Design review of an antibody Fv against an RNA-binding S4 domain protein

The starting design was an antibody Fv, with heavy and light variable domains, set against an RNA-binding S4 domain-containing protein from Gammaproteobacteria. All structures and outcomes here came from modelling, and none was checked by experiment. Numbering runs sequentially along each chain.

Target: MAQNTNVTITGEYIELNKLLKFESLVDSGGHAKQVIADGLVFVNGEVATQTRKKIINGDVVEFNGEYLRIHAN

Starting design: VH: QVQLQQSGAEVKKPGESLKISCEASGYTFTFYSIGWVRQMPGKGLEWMGIIRIRNSDTRYSPPFQGQVTITADRSITTAYLEWSSLKASDTAMYYCARSKSWNSSSGLAPWGQGTLVTVSS VL: DIQMTQSPDSLAVSLGERATINCESSQTLFFEIFKKNYLAWYQQKPGQPPKLLISWAKNRASGVPDRFSGSGSGTSFTLTISSLQAEDVAVYYCQQGLSGTITFGQGTRLEIK

Backbone model:
């Protein structure tokens, strides 16, 4: 069963690399950059190509079986 | 070069233990998962289970739950498949394969070369 | 528990002709969150490990020739080889990866007629 986590952001967006680190899906910003460059991260079903892709309310991010649902306050 | 190198063929007797290995190279081991697939002689592919390398979470196909143990050693980038007590029905080719996700799969690539296990008295 | 059934079990196709292999799942493989079908196709030649051909029902893996294509959605999927070549003789497997487990079809043996 896929892990489904709700992530609340306080601004309009969070950058993809920071989201992965903040959620502890990677150990460092360097790891975040590598997994994104390797095509291992999906946003709304499509492979992410930008390290700093802006992730907004309603987005779903997936990495290695972890699904993050993004909610803005 | 991304590669999975499996340990060599094994000839064993019923009741013996066995641990076969799958050594990964050419990529960052902890970013991925490793699955194990059985192919009995002349038969199709059977998924046995998978380990998420980052945190060692495992998931087994129901027929294999409690029958084998999947582990990994991150320090030598190696995954393992282990039996505590082999049966003649364990005679098969065993493959490891890399997955981008441990709980859903867009496909397994690459695959190891396979380890033939023969269990007979 | 998602079961995968391939058809036919074997087929023979003339060089240069179209080969079609079908795969049916007992449940939908369409994942609503990502709008994607969790279905893959593999080729296995004698004495070799399987090789990934198609992911996400229709996406060719790196290095796979254009003559291989995948189609379908939900519970019914098709692998098509548009112009069969001698090196395509193999067993082909479909695979579902939706439910946290992986299930393979029983395989389809493809031969040259």
């Amino acid at each position: 069963m896929a892990q489904n986590t709700n992530v609340t952001i306080t601004g309009e967006y969070i950058e993809l690399n920071k989201l992965l680190k903040f959620e502890s899906l990677v150990d460092s910003g360097g790891h975040a950059k590598q997994v994104i460059a390797d095509g291992l991260v999906f946003v709304n079903g499509e492979v992410a190509t930008q390290t700093r892709k802006k992730i907004i309310n309603g987005d779903v991010v997936e990495f290695n079986g972890e699904y993050l649902r993004i909610h803005a306050n | 070069q991304v590669q999975l190198q499996q340990s060599g063929a094994e000839v064993k007797k019923p009741g013996e233990s066995l641990k076969i290995s799958c050594e990964a190279s050419g990529y960052t081991f902890t970013f991925y998962s490793i699955g194990w697939v059985r192919q009995m002689p002349g038969k199709g592919l059977e998924w046995m289970g998978i380990i998420r390398i980052r945190n060692s979470d495992t998931r087994y196909s129901p027929p294999f739950q409690g029958q084998v143990t999947i582990t990994a050693d991150r320090s030598i980038t190696t995954a393992y498949l282990e039996w505590s007590s082999l049966k003649a029905s364990d005679t098969a080719m065993y493959y490891c394969a890399r997955s981008k996700s441990w709980n859903s799969s867009s496909g397994l690539a690459p695959w190891g070369q396979g380890t033939l296990v023969t269990v007979s008295s | 528990d998602i079961q995968m059934t391939q058809s036919p079990d074997s087929l023979a196709v003339s060089l240069g002709e179209r080969a079609t292999i079908n795969c049916e799942s007992s449940q939908t493989l369409f994942f609503e969150i990502f709008k994607k079908n969790y279905l893959a196709w593999y080729q296995q030649k004698p004495g070799q490990p399987p090789k990934l051909l198609i992911s996400w029902a229709k996406n060719r893996a790196s290095g796979v020739p254009d003559r291989f294509s995948g189609s379908g959605s939900g519970t019914s999927f098709t692998l098509t080889i548009s112009s069969l070549q001698a090196e395509d003789v193999a067993v082909y497997y479909c695979q579902q990866g939706l439910s946290g487990t992986i299930t393979f079809g029983q395989g389809t043996r493809l031969e040259i007629k």

Heavy F31 in CDR-H1 lay against the target's helical H31, Q34 and V35 and the nearby L40. Heavy S33, R52 and CDR-H3 hydrogen-bonded to the target's N64–G65 turn, while heavy R54 reached target S24 and L25. The light chain, mainly through CDR-L1, covered the strand surface around target F42, V60 and Y67. Each variant was built on the best design so far, the template, and compared with it.

Applied to the template, heavy R59K with light F31S was predicted to disfavor binding strongly. Light F31 in CDR-L1 had rested on target Y67, whereas heavy R59 in CDR-H2 had no steady contact. The variant could not be placed reliably on the target. Exchanging an aromatic ring for a small hydroxyl side chain plausibly removed useful packing, but the two substitutions were not separated.

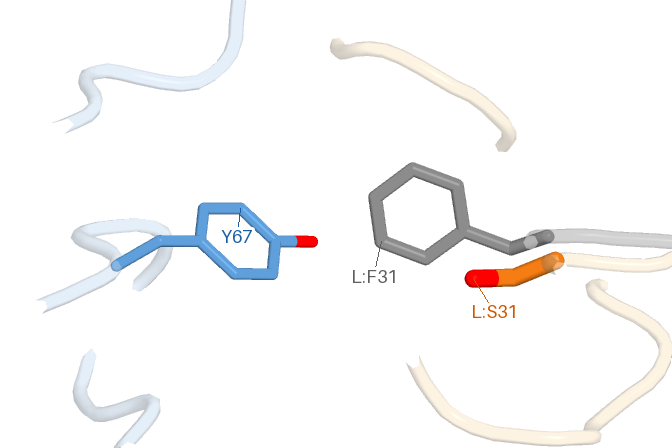
Light F31S beside target Y67, with the old side chain gray, the new one orange and target residues blue. Only one of the repeated predictions is pictured each time, with dashes for its possible hydrogen bonds; the discussion ignores those that don't recur across predictions.

Heavy R59E on its own weakened predicted affinity. Its binding arrangement was uncertain, and since the arginine had made no lasting contact, the contacts did not explain the loss. Added negative charge may have been unwelcome against a surface carrying target E62 and E66.

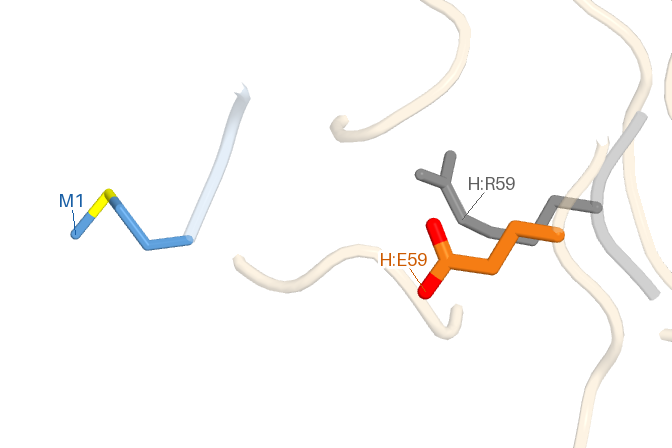
Heavy R59E with target M1.

With heavy F31Q and W102Q, modelled recognition of the target deteriorated sharply. Heavy F31 had covered target H31, Q34, V35 and L40, and heavy W102 in CDR-H3 had bonded through its backbone to target N64. No dependable pose emerged with the glutamines. A flexible polar amide would be a poor substitute for a ring over valine and leucine, though either substitution could have been responsible.

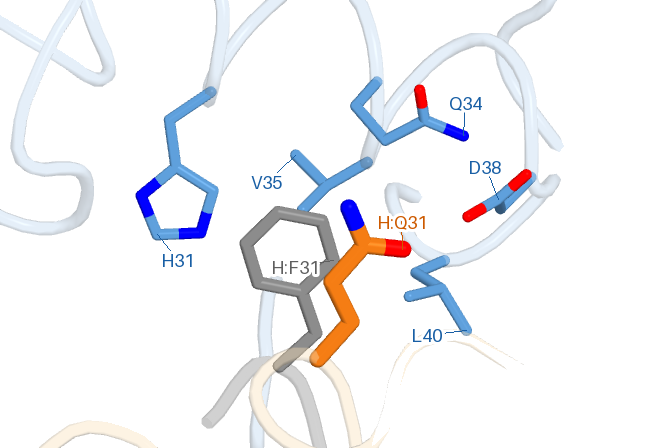
Heavy F31Q with target H31, Q34, V35, D38 and L40.

Light F34P lowered predicted affinity by a wide margin. This CDR-L1 phenylalanine had spread across target F42, N44, G45, V60, E62 and Y67, and the proline variant found no convincing position. Proline offers much less surface and restricts the backbone, so both the packing and the loop's shape may have suffered.

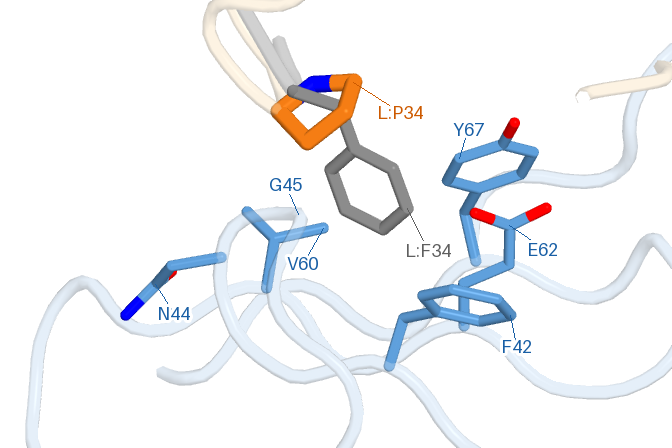
Light F34P with target F42, N44, G45, V60, E62 and Y67.

For heavy K100R, computed binding improved relative to the template. The CDR-H3 lysine had only leaned on target L40. Arginine kept that contact, hydrogen-bonded to the L40 backbone, packed against target F42 and formed a salt bridge with target E62. Its broad, flat guanidinium group can serve several partners at once, which probably suited this mixture of aromatic and acidic neighbors. Elsewhere, light F31 gained contact with target A2 and heavy R52 lost its bond to the target N64 backbone. This variant became the template.

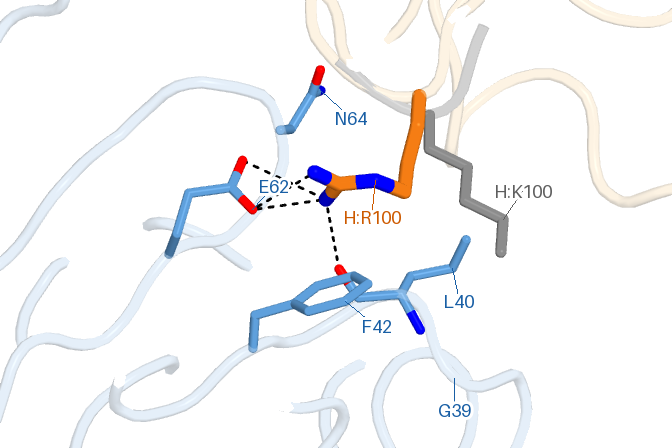
Heavy K100R with target G39, L40, F42, E62 and N64.

Predicted affinity following light F31I decreased greatly. The phenylalanine had touched target A2 and Y67, and with isoleucine the complex was poorly defined. Because this substitution stood alone, it suggested that hydrophobicity was not enough here and that the flat ring mattered against the tyrosine.

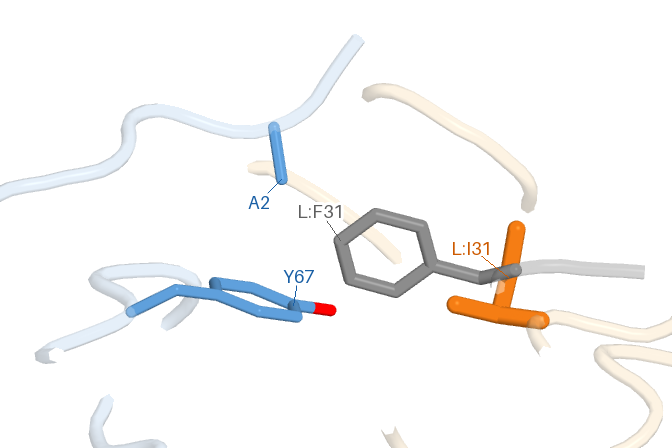
Light F31I with target A2 and Y67.

Heavy F31L together with R100E was predicted to disfavor binding heavily, and no trustworthy pose was obtained. Leucine offered less surface for the helical patch that heavy F31 had covered. Glutamate put a negative charge where heavy R100 had paired with target E62. Repulsion was a reasonable explanation, but the leucine's share remained unknown.

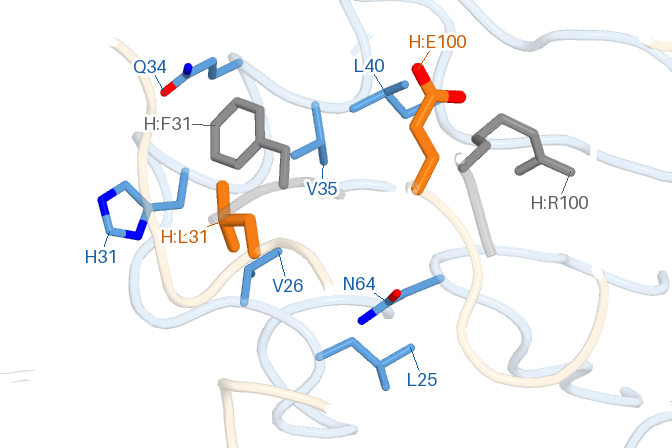
Heavy F31L and R100E with target L25, V26, H31, Q34, V35, L40 and N64.

Heavy W102K weakened modelled affinity severely. In this template the tryptophan only grazed target N64, yet the lysine variant had no well-defined placement. So light a contact did not account for the result. The ring may have supported the conformation of CDR-H3.

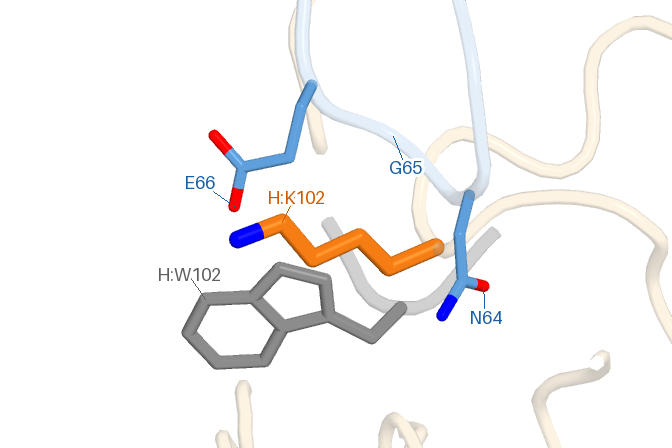
Heavy W102K with target N64, G65 and E66.

With heavy S104R and light F31L, recognition was expected to deteriorate markedly. Heavy S104 in CDR-H3 had just brushed target G65 and Y67, and light F31 had packed against target A2 and Y67. The model could not settle on a complex. Arginine may have crowded the turn, and leucine again removed the light-chain ring, so neither could be singled out.

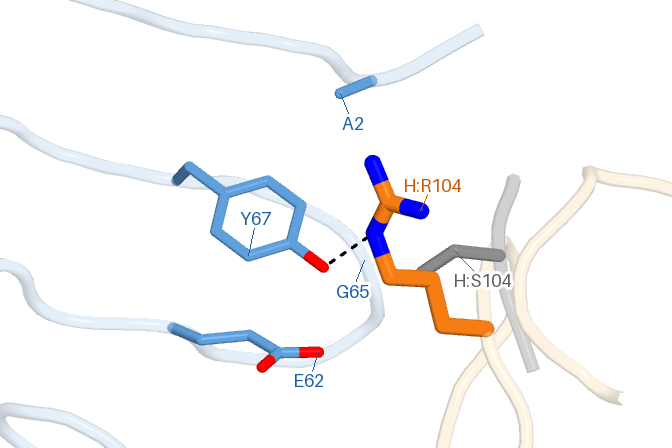
Heavy S104R with target A2, E62, G65 and Y67.

Heavy R54Y with N103D raised predicted affinity substantially. Heavy R54 in CDR-H2 had bonded to the backbone of target S24 and L25 and paired with target D27. Tyrosine kept only the packing on L25, but heavy R74 in the framework took up a salt bridge with D27. Heavy R52 also regained its bond to the target N64 backbone and packed against target E66.

In CDR-H3, heavy N103 had packed on target G65 and bonded to its backbone. Aspartate instead hydrogen-bonded to target Y67, despite lying near the like charge of target E62. The gain may have come from a ring on the leucine and a better arrangement of the surrounding polar contacts, but neither substitution was isolated. Both were carried into the template.

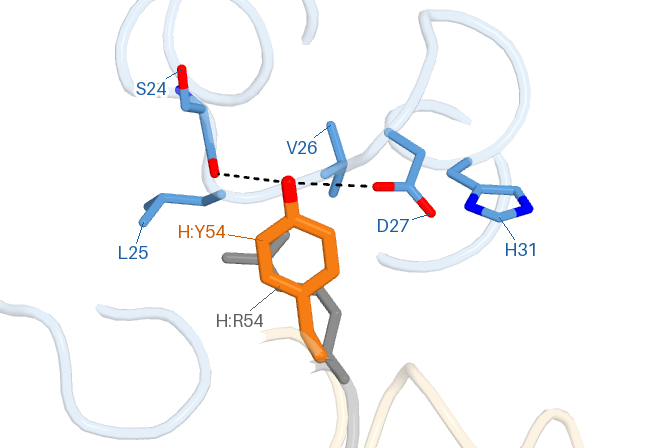
Heavy R54Y with target S24, L25, V26, D27 and H31.

For light F34W, computed binding was much weaker than the template's. Tryptophan touched the same target residues as phenylalanine, namely F42, N44, G45, V60, E62 and Y67, so the contacts gave no explanation. Taken with the proline result, this suggested a site that needed a close match in size and shape.

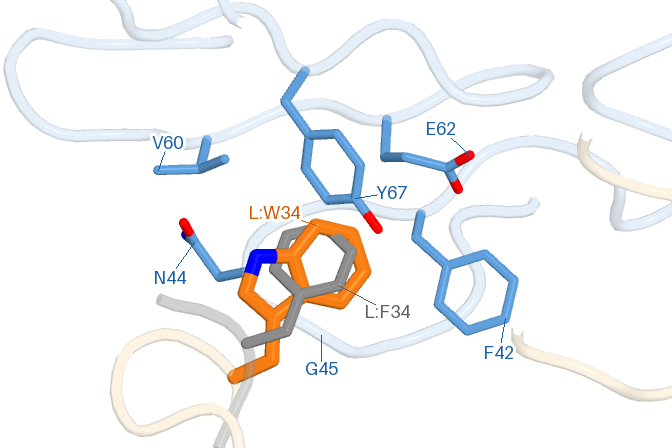
Light F34W with target F42, N44, G45, V60, E62 and Y67.

Predicted affinity following heavy W102D and light F31G decreased steeply. Aspartate kept the backbone bond to target N64 but gave up the tryptophan's packing on target G65. Glycine lost the contacts that light F31 had by then made with target M1 and Y67, although light I33 now reached Y67. Heavy S33 lost its bond to target N64, heavy R52 stopped packing on target E66, and heavy Y54 shifted from target L25 to H31. Removing both rings appeared to disturb the wider interface.

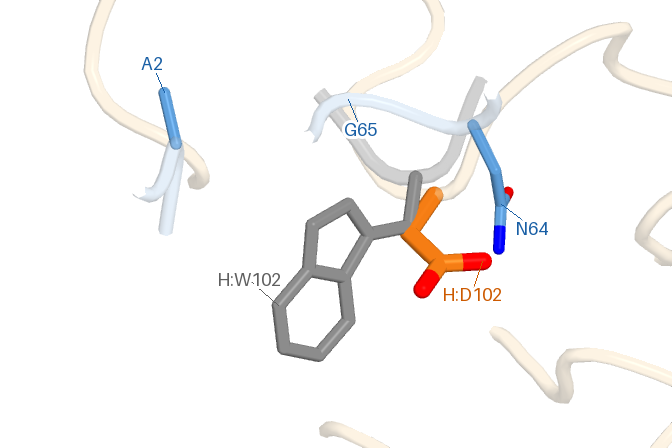
Heavy W102D with target A2, N64 and G65.

Heavy Y54S combined with light Y38E was predicted to disfavor binding considerably. Serine no longer reached target L25, and glutamate lost the hydrogen bond from light Y38 in CDR-L1 to target Y67. The salt bridge from heavy R74 to target D27 and the bond from heavy R100 to the target L40 backbone also disappeared. Light I33 moved from target V60 to Y67, and heavy F31 gained a backbone bond to target N64. These gains apparently did not make up for the two tyrosines, whose separate contributions were unresolved.

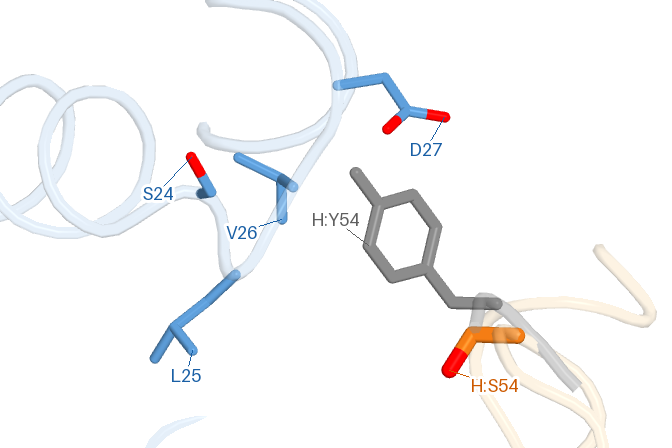
Heavy Y54S with target S24, L25, V26 and D27.

Heavy Y54V with S101G greatly weakened modelled affinity. Valine left target L25 and only skimmed target D27 and H31. Heavy S101 in CDR-H3 had packed on target N64 and bonded to target E62 and the G65 backbone, whereas glycine made only faint contact with the turn. Heavy S33, R52 and W102 each lost an interaction with N64 as well. A loosened hold on the turn was a likely contributor, alongside the missing tyrosine.

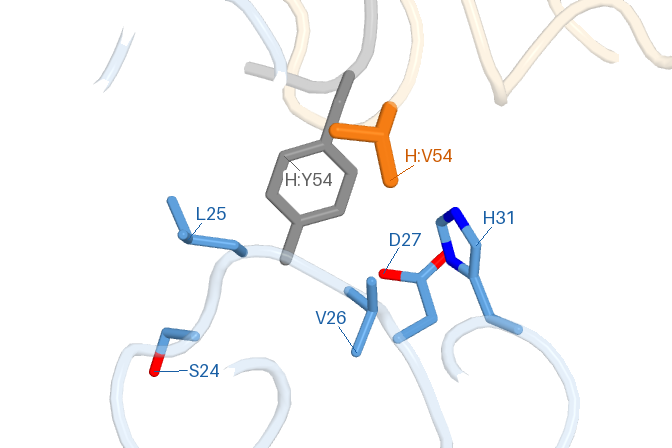
Heavy Y54V with target S24, L25, V26, D27 and H31.

With light F34L and L98Y, predicted recognition deteriorated drastically, leaving no credible pose. Light F34 had covered the strand surface, and light L98 in CDR-L3 had touched target M1. Leucine may have filled the phenylalanine's site poorly, consistent with a need for close fit, but the bulkier residue at light 98 could also have contributed.

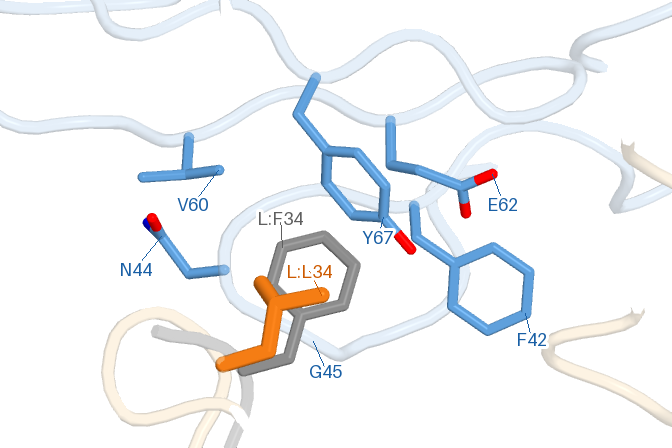
Light F34L with target F42, N44, G45, V60, E62 and Y67.

Heavy S101D lowered computed affinity a great deal. Aspartate still packed on target N64, but lost the serine's hydrogen bonds to target E62 and G65 and placed a negative charge beside E62. Heavy D103 lost its bond to target Y67, heavy W102 its packing on target G65, and heavy R74 its salt bridge with target D27. Replacing a hydrogen-bond donor with an acid, close to both E62 and heavy D103, probably pushed the loop out of position.

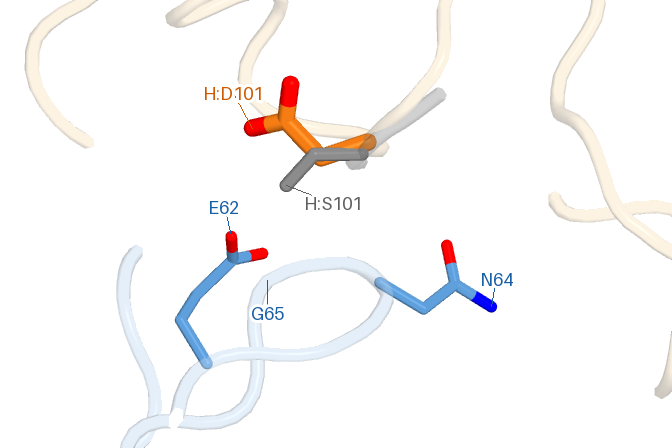
Heavy S101D with target E62, N64 and G65.

For heavy W102Y with S104G, predicted binding improved relative to the template. Tyrosine kept the backbone bond to target N64 without the tryptophan's packing on target G65. Neither serine nor glycine at heavy 104 made steady contact, and heavy D57 came near the like charge of target E66. The contacts therefore did not explain the gain. A smaller ring and a more flexible backbone may have eased the loop's fit, and both substitutions were kept in the template.

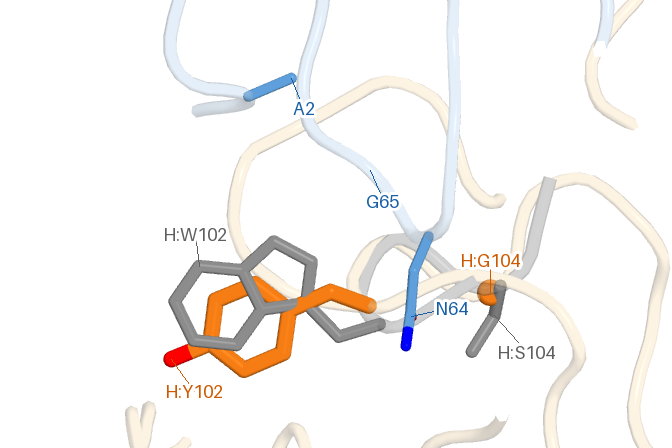
Heavy W102Y and S104G with target A2, N64 and G65.

Predicted affinity following heavy F31H and Y32H decreased sharply. Heavy F31 had lain on the helical patch and heavy Y32 beside it on target L40, and the variant could not be positioned with any assurance. Histidine keeps a ring but is smaller and more polar, which probably suited this partly hydrophobic surface less well. The two positions were not distinguished.

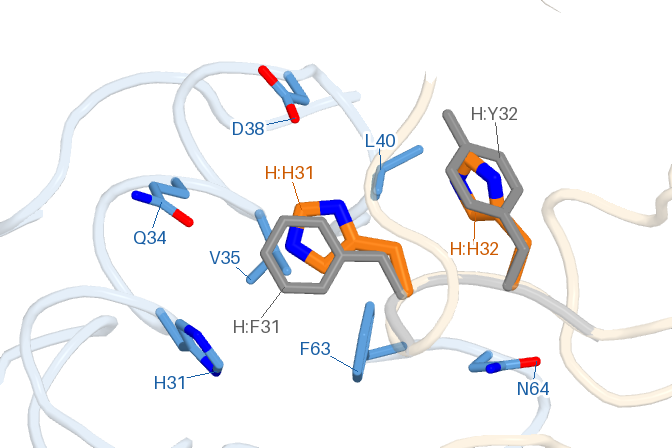
Heavy F31H and Y32H, laid onto the earlier design's pose, with target H31, Q34, V35, D38, L40, F63 and N64.

The best design overall carried heavy R54Y, K100R, W102Y, N103D and S104G, with the light chain unchanged. It was predicted to bind far better than the start, and its interface was modelled with confidence. In that model heavy Y54 packed on target F63 as well as L25, while heavy D103 no longer showed a steady contact.

Final design: VH: QVQLQQSGAEVKKPGESLKISCEASGYTFTFYSIGWVRQMPGKGLEWMGIIRIYNSDTRYSPPFQGQVTITADRSITTAYLEWSSLKASDTAMYYCARSRSYDGSSGLAPWGQGTLVTVSS VL: DIQMTQSPDSLAVSLGERATINCESSQTLFFEIFKKNYLAWYQQKPGQPPKLLISWAKNRASGVPDRFSGSGSGTSFTLTISSLQAEDVAVYYCQQGLSGTITFGQGTRLEIK

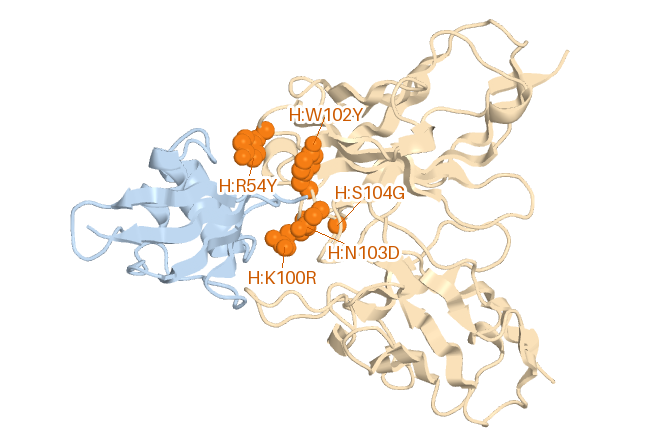
The whole final complex, with the target pale blue, the binder pale orange and side chains that differ from the start as orange spheres.

The predictions favored a binder that laid aromatic rings on the target's hydrophobic patches and held the N64 turn with polar groups. On the light chain, that meant phenylalanine at 34 over target F42 and V60, phenylalanine at 31 against target Y67, and Y38 bonding to the same tyrosine. On the heavy chain it meant F31 and Y32 around target V35 and L40, and Y54 on target L25, although these were only ever changed in combination. Arginine at heavy 100, spanning target L40, F42 and E62, was the one gain traced to a single substitution. Around the turn, the models favored retaining heavy S33 and R52, a small neutral serine at heavy 101, and an aromatic at heavy 102, best as tyrosine paired with glycine at 104.

The predictions argued against resizing light F34, removing the ring from light 31, putting lysine at heavy 102, and placing acids at heavy 59 or 101 and probably 100. Acids were not excluded everywhere, since heavy D103 arrived in a strongly favored pair. Even so, the models generally preferred positive or hydrogen-bond-donating side chains facing target D27, E62 and E66.